User: The target is an HTH domain-containing protein from Bacillota: MTKKFFSEQQQAQLKLNPYVKTVSAKAITYTDEFKEFFIDEYDKGKYPSEIFLDAGFDIEALGPARIRRASNRWRTAYKEHGLTGLEDARKHTSGRPLERELSIEEKY

The starting binder is a nanobody, numbered sequentially: QVQLVESGGGLVQPGGRLRLSCAASGFVDSISLVQWYRQSPGTERELVAAIFYHLDRADYGDSVKGRFTISRDNAKTTVYLEMNSLKPEDTATYYCSANINSRLYWGRGTQVTVSS

Here is the predicted structure of the unmutated complex.
Amino acid sequence: MTKKFFSEQQQAQLKLNPYVKTVSAKAITYTDEFKEFFIDEYDKGKYPSEIFLDAGFDIEALGPARIRRASNRWRTAYKEHGLTGLEDARKHTSGRPLERELSIEEKY
Amino acid sequence: QVQLVESGGGLVQPGGRLRLSCAASGFVDSISLVQWYRQSPGTERELVAAIFYHLDRADYGDSVKGRFTISRDNAKTTVYLEMNSLKPEDTATYYCSANINSRLYWGRGTQVTVSS
């Protein structure tokens, strides 16, 4: 199994984005403001990749898997707990399948 | 099809002022982010300023903080970079980029030369 890491140059560029809270070679975390922005735009019908692009992210550097995982996590947390479910407190999804993300696969 | 056009560059003395414009033409449904970059020959492109529409927030590179201001007009299709207290080190080609209709666009650039 291969892991994808951010290069030092990618980390430096990501740190400049106001929506980024932390970044390392292996991981990135986002501000609560971005998670709320994501949900608002998703509810308007935008694809996750478009939302990240609009926020100034290099979506090729993040990659489709990372974007898809963030999308699934935040949408699940929002559905279960509203905006408080988006807070960065290591919240745990209940493991309930979101399933039925039918059209999302077209864009990630 | 959308095009970005920069204008307002030129030759100016140290301590002088310039105002750059970045105008979008074509079909514009939404704009989410506009950035100004600059590049001198032999150097990497440097982020100068950005305006994040959702946050209504402007950010600046360290080398230009306090001297440059990014703003937008009421129609939201033109973004400005007000450059004050210009230094020879600000000499570069200035490019705008914009996320319009969820796609990234770049302008062709405008030259700014600061020389006595």
């Amino acid at each position: 199994m291969t892991k994808k890491f951010f290069s030092e140059q990618q980390q430096a560029q990501l740190k400049l984005n106001p929506y980024v809270k932390t970044v390392s070679a292996k991981a990135i975390t986002y501000t609560d403001e971005f998670k709320e922005f994501f949900i608002d735009e998703y509810d308007k019908g935008k694809y996750p990749s478009e939302i990240f692009l609009d926020a100034g992210f290099d979506i090729e550097a993040l990659g489709p898997a990372r974007i898809r995982r963030a999308s699934n996590r935040w949408r699940t947390a929002y559905k279960e707990h509203g905006l408080t479910g988006l807070e960065d407190a290591r919240k745990h999804t209940s493991g309930r399948p979101l399933e039925r993300e039918l059209s999302i696969e077209e864009k990630y | 099809q959308v095009q970005l056009v920069e204008s307002g560059g030129g030759l100016v003395q140290p301590g002088g002022r310039l105002r750059l414009s970045c105008a979008a033409s074509g079909f514009v449904d939404s704009i989410s982010l506009v950035q100004w970059y600059r590049q001198s020959p032999g150097t990497e492109r440097e982020l100068v300023a950005a305006i994040f529409y959702h946050l209504d927030r402007a950010d600046y590179g360290d080398s230009v903080k306090g001297r440059f201001t990014i703003s937008r007009d009421n129609a939201k299709t033109t973004v400005y970079l007000e450059m004050n207290s210009l230094k020879p080190e600000d000499t570069a080609t200035y490019y705008c980029s914009a996320n319009i209709n969820s796609r990234l666009y770049w302008g062709r650039g405008t030259q700014v030369t600061v020389s006595s």

Where does it sit?

Reply: Its CDRs face the target's helical E50, L53 and D54, the adjoining G56, and a patch formed by F37 and the loop residues P18 and Y19. All structures and effects here come from prediction, not measurement.

User: Tell me what R57I/S102N does to affinity for the target.

Reply: It lowers predicted affinity sharply. In the baseline, our best design so far, binder R57 grazes target P18, while S102 in CDR3 packs against target E50 and hydrogen-bonds to D54. The variant has no reliable pose, and this step cannot separate the swaps.

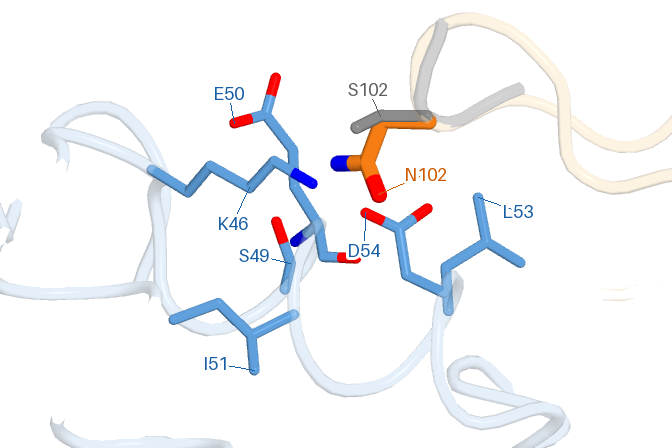
S102N overlaid on the earlier pose near target E50 and D54, with the old side chain gray, the new orange and target residues blue. Only one of the repeated predictions is pictured each time, with dashes for its possible hydrogen bonds; the text counts only contacts that most of the models share.

User: Is it correct that L104Y outperforms the baseline?

Reply: No, it is predicted to underperform. Binder L104 in CDR3 only brushes target L53. Tyrosine may be too bulky there, though its placement is uncertain.

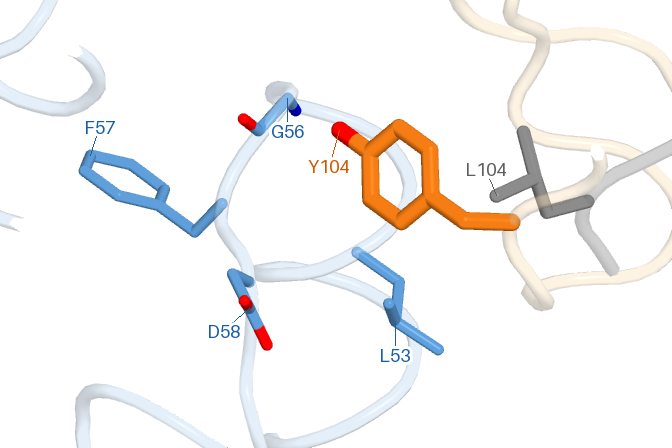
L104Y near target L53 and G56.

User: With V28I/N99V, does the binder hold on any differently?

Reply: Yes, its modelled hold is far better, making this the baseline. Binder 28 in CDR1 has no steady contact either way. In CDR3, N99's hydrogen bond to the target L53 backbone gives way to valine packing against L53 and D54.

Binder S32 loses its bond to the target D54 backbone, but in the framework, R45's backbone now bonds to target Q9, and L47 meets target Q13 and L16. Valine may reseat the binder, but neither swap is isolated.

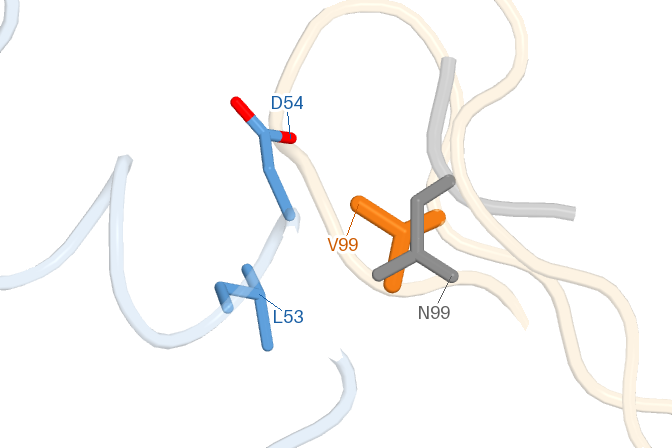
N99V beside target L53 and D54.

User: Would you expect L104F to loosen the hold?

Reply: Yes, the prediction is looser. Binder L104 now packs against target L53, whereas phenylalanine hardly reaches it, and the new framework contacts disappear. As with tyrosine, a ring seems to fit poorly.

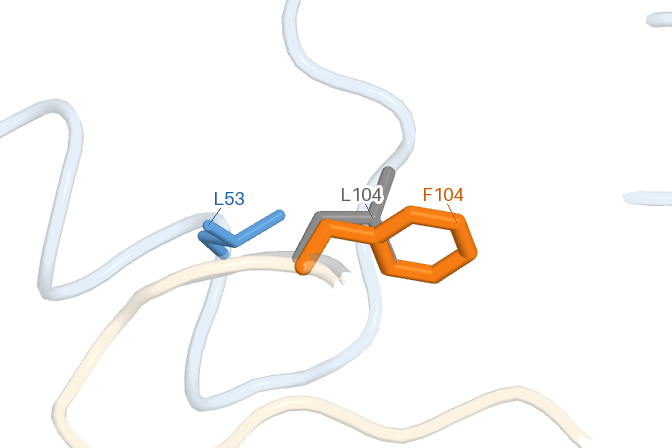
L104F beside target L53.

User: If the baseline acquires S102N/L104I, which way does binding move?

Reply: Far downward, by prediction. Binder S102 hydrogen-bonds to target K46 and D54, and L104 rests on target L53. With no dependable pose for the variant, either swap could be responsible.

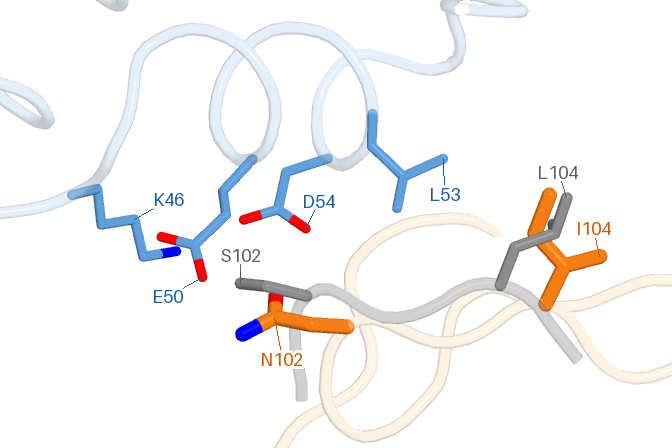
S102N/L104I near target K46, E50, L53 and D54.

User: What does F52V do to affinity?

Reply: Predicted affinity falls steeply. Binder F52 in CDR2 lies against target N17 and P18. Aromatic rings pack well on proline, and valine is probably too short to substitute, though no clear pose emerges.

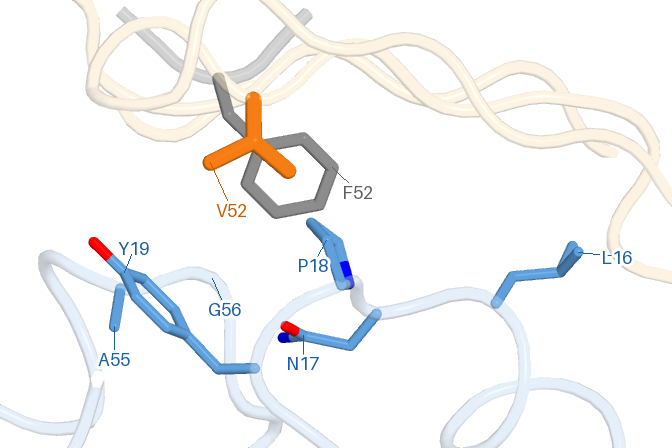
F52V near target N17 and P18.

User: Does H54K/V99D outperform the baseline?

Reply: No, it is predicted to do far worse. Binder H54 in CDR2 packs against target F37, and V99 against target L53 and D54. The variant's pose is unresolved. Aspartate beside the acidic target D54 could be repelled, but the lysine may also contribute.

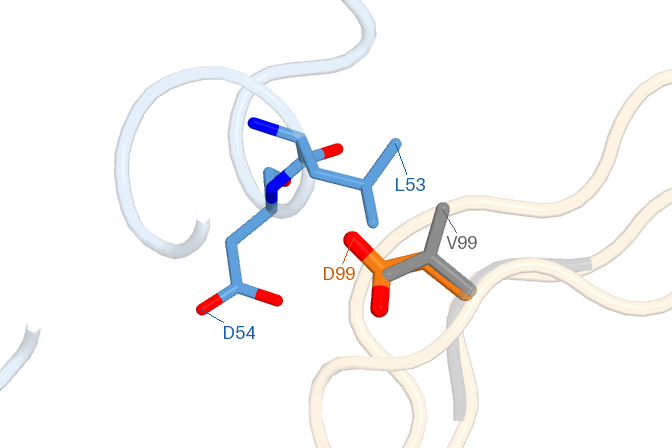
V99D overlaid on the earlier pose beside target L53 and D54.

User: With H54R, is the hold any different?

Reply: Yes, the computed hold improves, and the swap carries forward. Arginine keeps histidine's packing on target F37, adding a hydrogen bond to target Y19 and a salt bridge to E33. Its long, positively charged side chain appears to suit this aromatic and acidic patch.

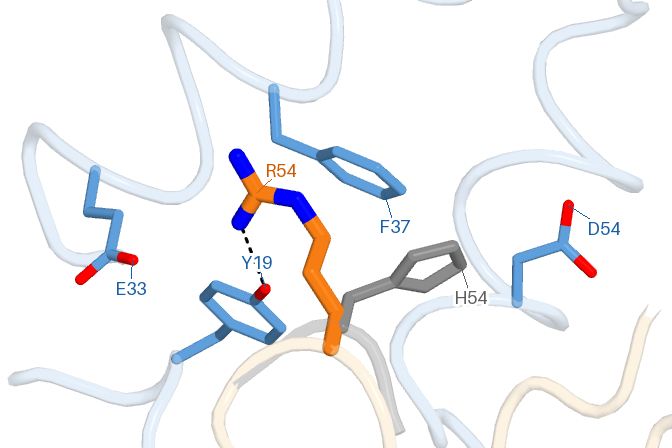
H54R among target Y19, E33 and F37.

User: Would you expect L33N to loosen the hold?

Reply: No, it is predicted to tighten it, and joins the baseline. Binder L33 in CDR1 packs against target G56, whereas asparagine hydrogen-bonds to the backbone of target L53 and D54. Its amide plausibly satisfies exposed carbonyls at the helix end. Binder F52 picks up the G56 contact, while L104 leaves target L53.

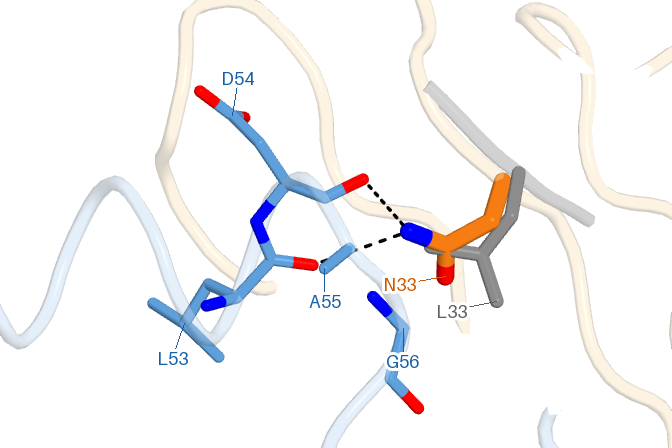
L33N beside target L53, D54 and G56.

User: If the baseline acquires R57K, where does binding go?

Reply: Essentially nowhere in the prediction, so R57 stays. Both side chains pack against target P18 from CDR2, suggesting that either long, basic residue serves.

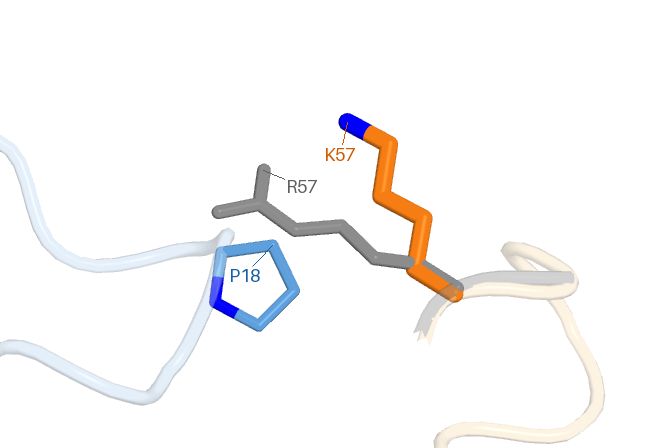
R57K beside target P18.

User: Tell me what S102N alone does to affinity.

Reply: It cuts predicted affinity heavily. Serine's hydrogen bonds to target K46 and D54 vanish, and asparagine only skims target E50 and L53. Binder F52 gains target A55, but R54 loses its links to target Y19 and E33. The larger side chain seems to shift the wider interface, and could account for the earlier losses involving S102N.

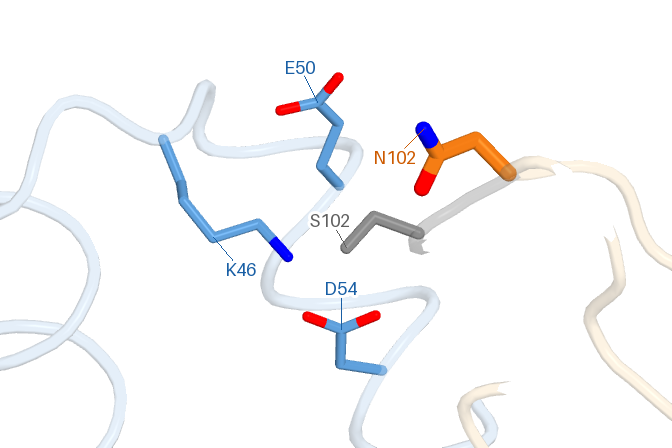
S102N near target K46, E50 and D54.

User: Is it correct that L55D outperforms the baseline?

Reply: No, its predicted binding is far weaker. Binder L55 in CDR2 covers target P18 and Y19. A short, charged side chain probably suits that largely nonpolar surface badly, though the variant has no trustworthy pose.

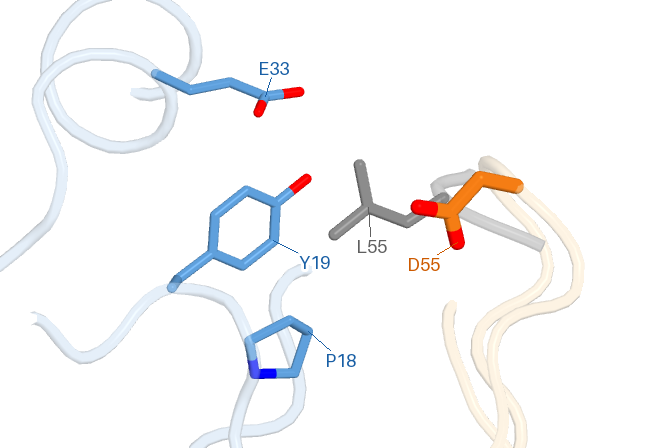
L55D overlaid on the earlier pose near target P18, Y19 and E33.

User: Does going back with R54H change the hold?

Reply: Not really; the modelled hold is similar, and R54 stays. Histidine keeps target F37 but gives up Y19 and E33, and binder R57 leaves target P18. The contacts don't explain why arginine helps earlier yet matters little with binder N33 present.

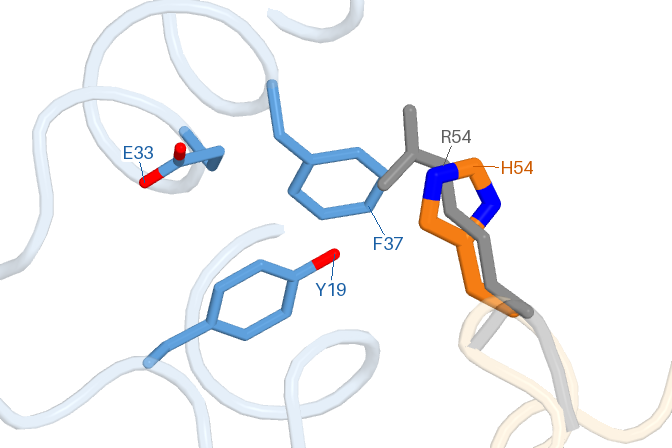
R54H near target Y19, E33 and F37.

User: Would you expect S32G to loosen the hold?

Reply: Yes, the predicted loosening is large. Binder S32 in CDR1 packs against and hydrogen-bonds to target D54, which glycine scarcely contacts. Binder N33 also loses its bond to that residue's backbone, and R54 its salt bridge. Losing the hydroxyl and gaining flexibility may both unsettle the loop.

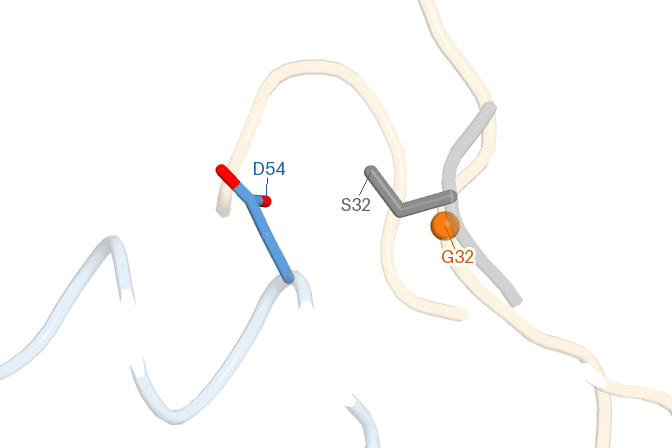
S32G beside target D54.

User: If the baseline acquires V99T, which way does binding move?

Reply: It is predicted to stay about flat, so V99 remains. Threonine keeps valine's packing on target L53, bonds to its backbone and touches D54, while binder L104 regains target L53. The extra contacts bring no clear gain, suggesting that the shared small, branched shape matters more.

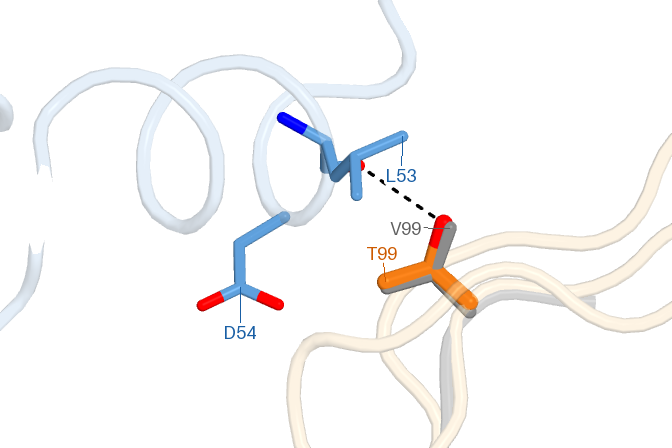
V99T beside target L53 and D54.

User: What does L55K/S102N do to affinity?

Reply: It lowers computed affinity greatly. Binder L55's packing on target P18 and Y19 and S102's bonds to target K46 and D54 give way to an uncertain pose. S102N alone causes a large drop, so lysine's effect is unknown.

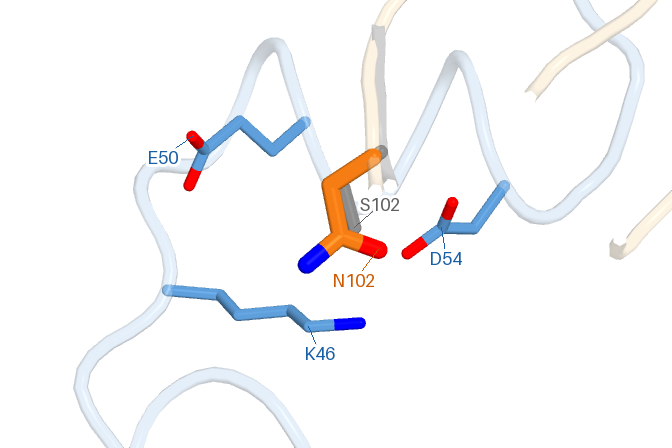
S102N overlaid on the earlier pose near target K46, E50 and D54.

User: Does S102L outperform the baseline?

Reply: No, it falls far short in the prediction. Leucine packs against target K46 and D54 but cannot hydrogen-bond to them as serine does. Binder S32 regains its bond to the target D54 backbone, while R54 loses its salt bridge. Together with asparagine, this suggests the spot needs a side chain both small and polar.

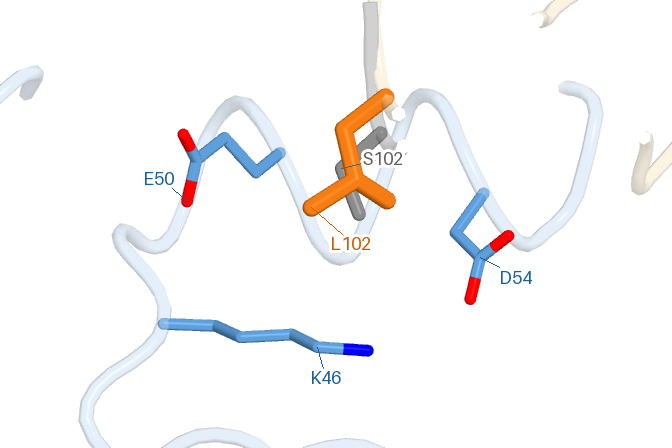
S102L near target K46, E50 and D54.

User: Which design comes out best, and what does this target want?

Reply: The best carries V28I/L33N/H54R/N99V, with a confidently modelled interface and far better predicted binding than the start: QVQLVESGGGLVQPGGRLRLSCAASGFIDSISNVQWYRQSPGTERELVAAIFYRLDRADYGDSVKGRFTISRDNAKTTVYLEMNSLKPEDTATYYCSAVINSRLYWGRGTQVTVSS

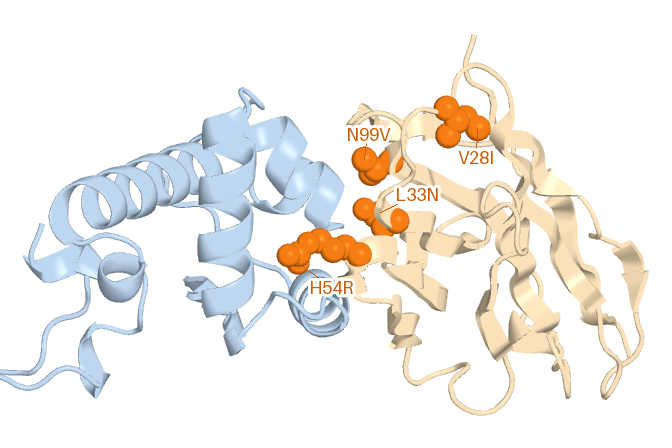
The final complex, with the target pale blue, the binder pale orange and the changed side chains as orange spheres.

The predictions favor small hydrogen-bonding side chains around target D54: serine at binder 32 and 102, and asparagine at 33 to reach the helix backbone. Valine or threonine suits binder 99, against target L53.

On the target's P18 loop, they favor an aromatic at binder 52, leucine at 55, and arginine or lysine at 57. Binder 54 packs against target F37, with arginine ahead of histidine in only one background. Framework R45 and L47 extend the interface to target Q9, Q13 and L16, though no swap probes them.

The predictions argue against enlarging binder S102, stripping S32 to glycine, shrinking F52, making L55 acidic, or replacing L104 with an aromatic.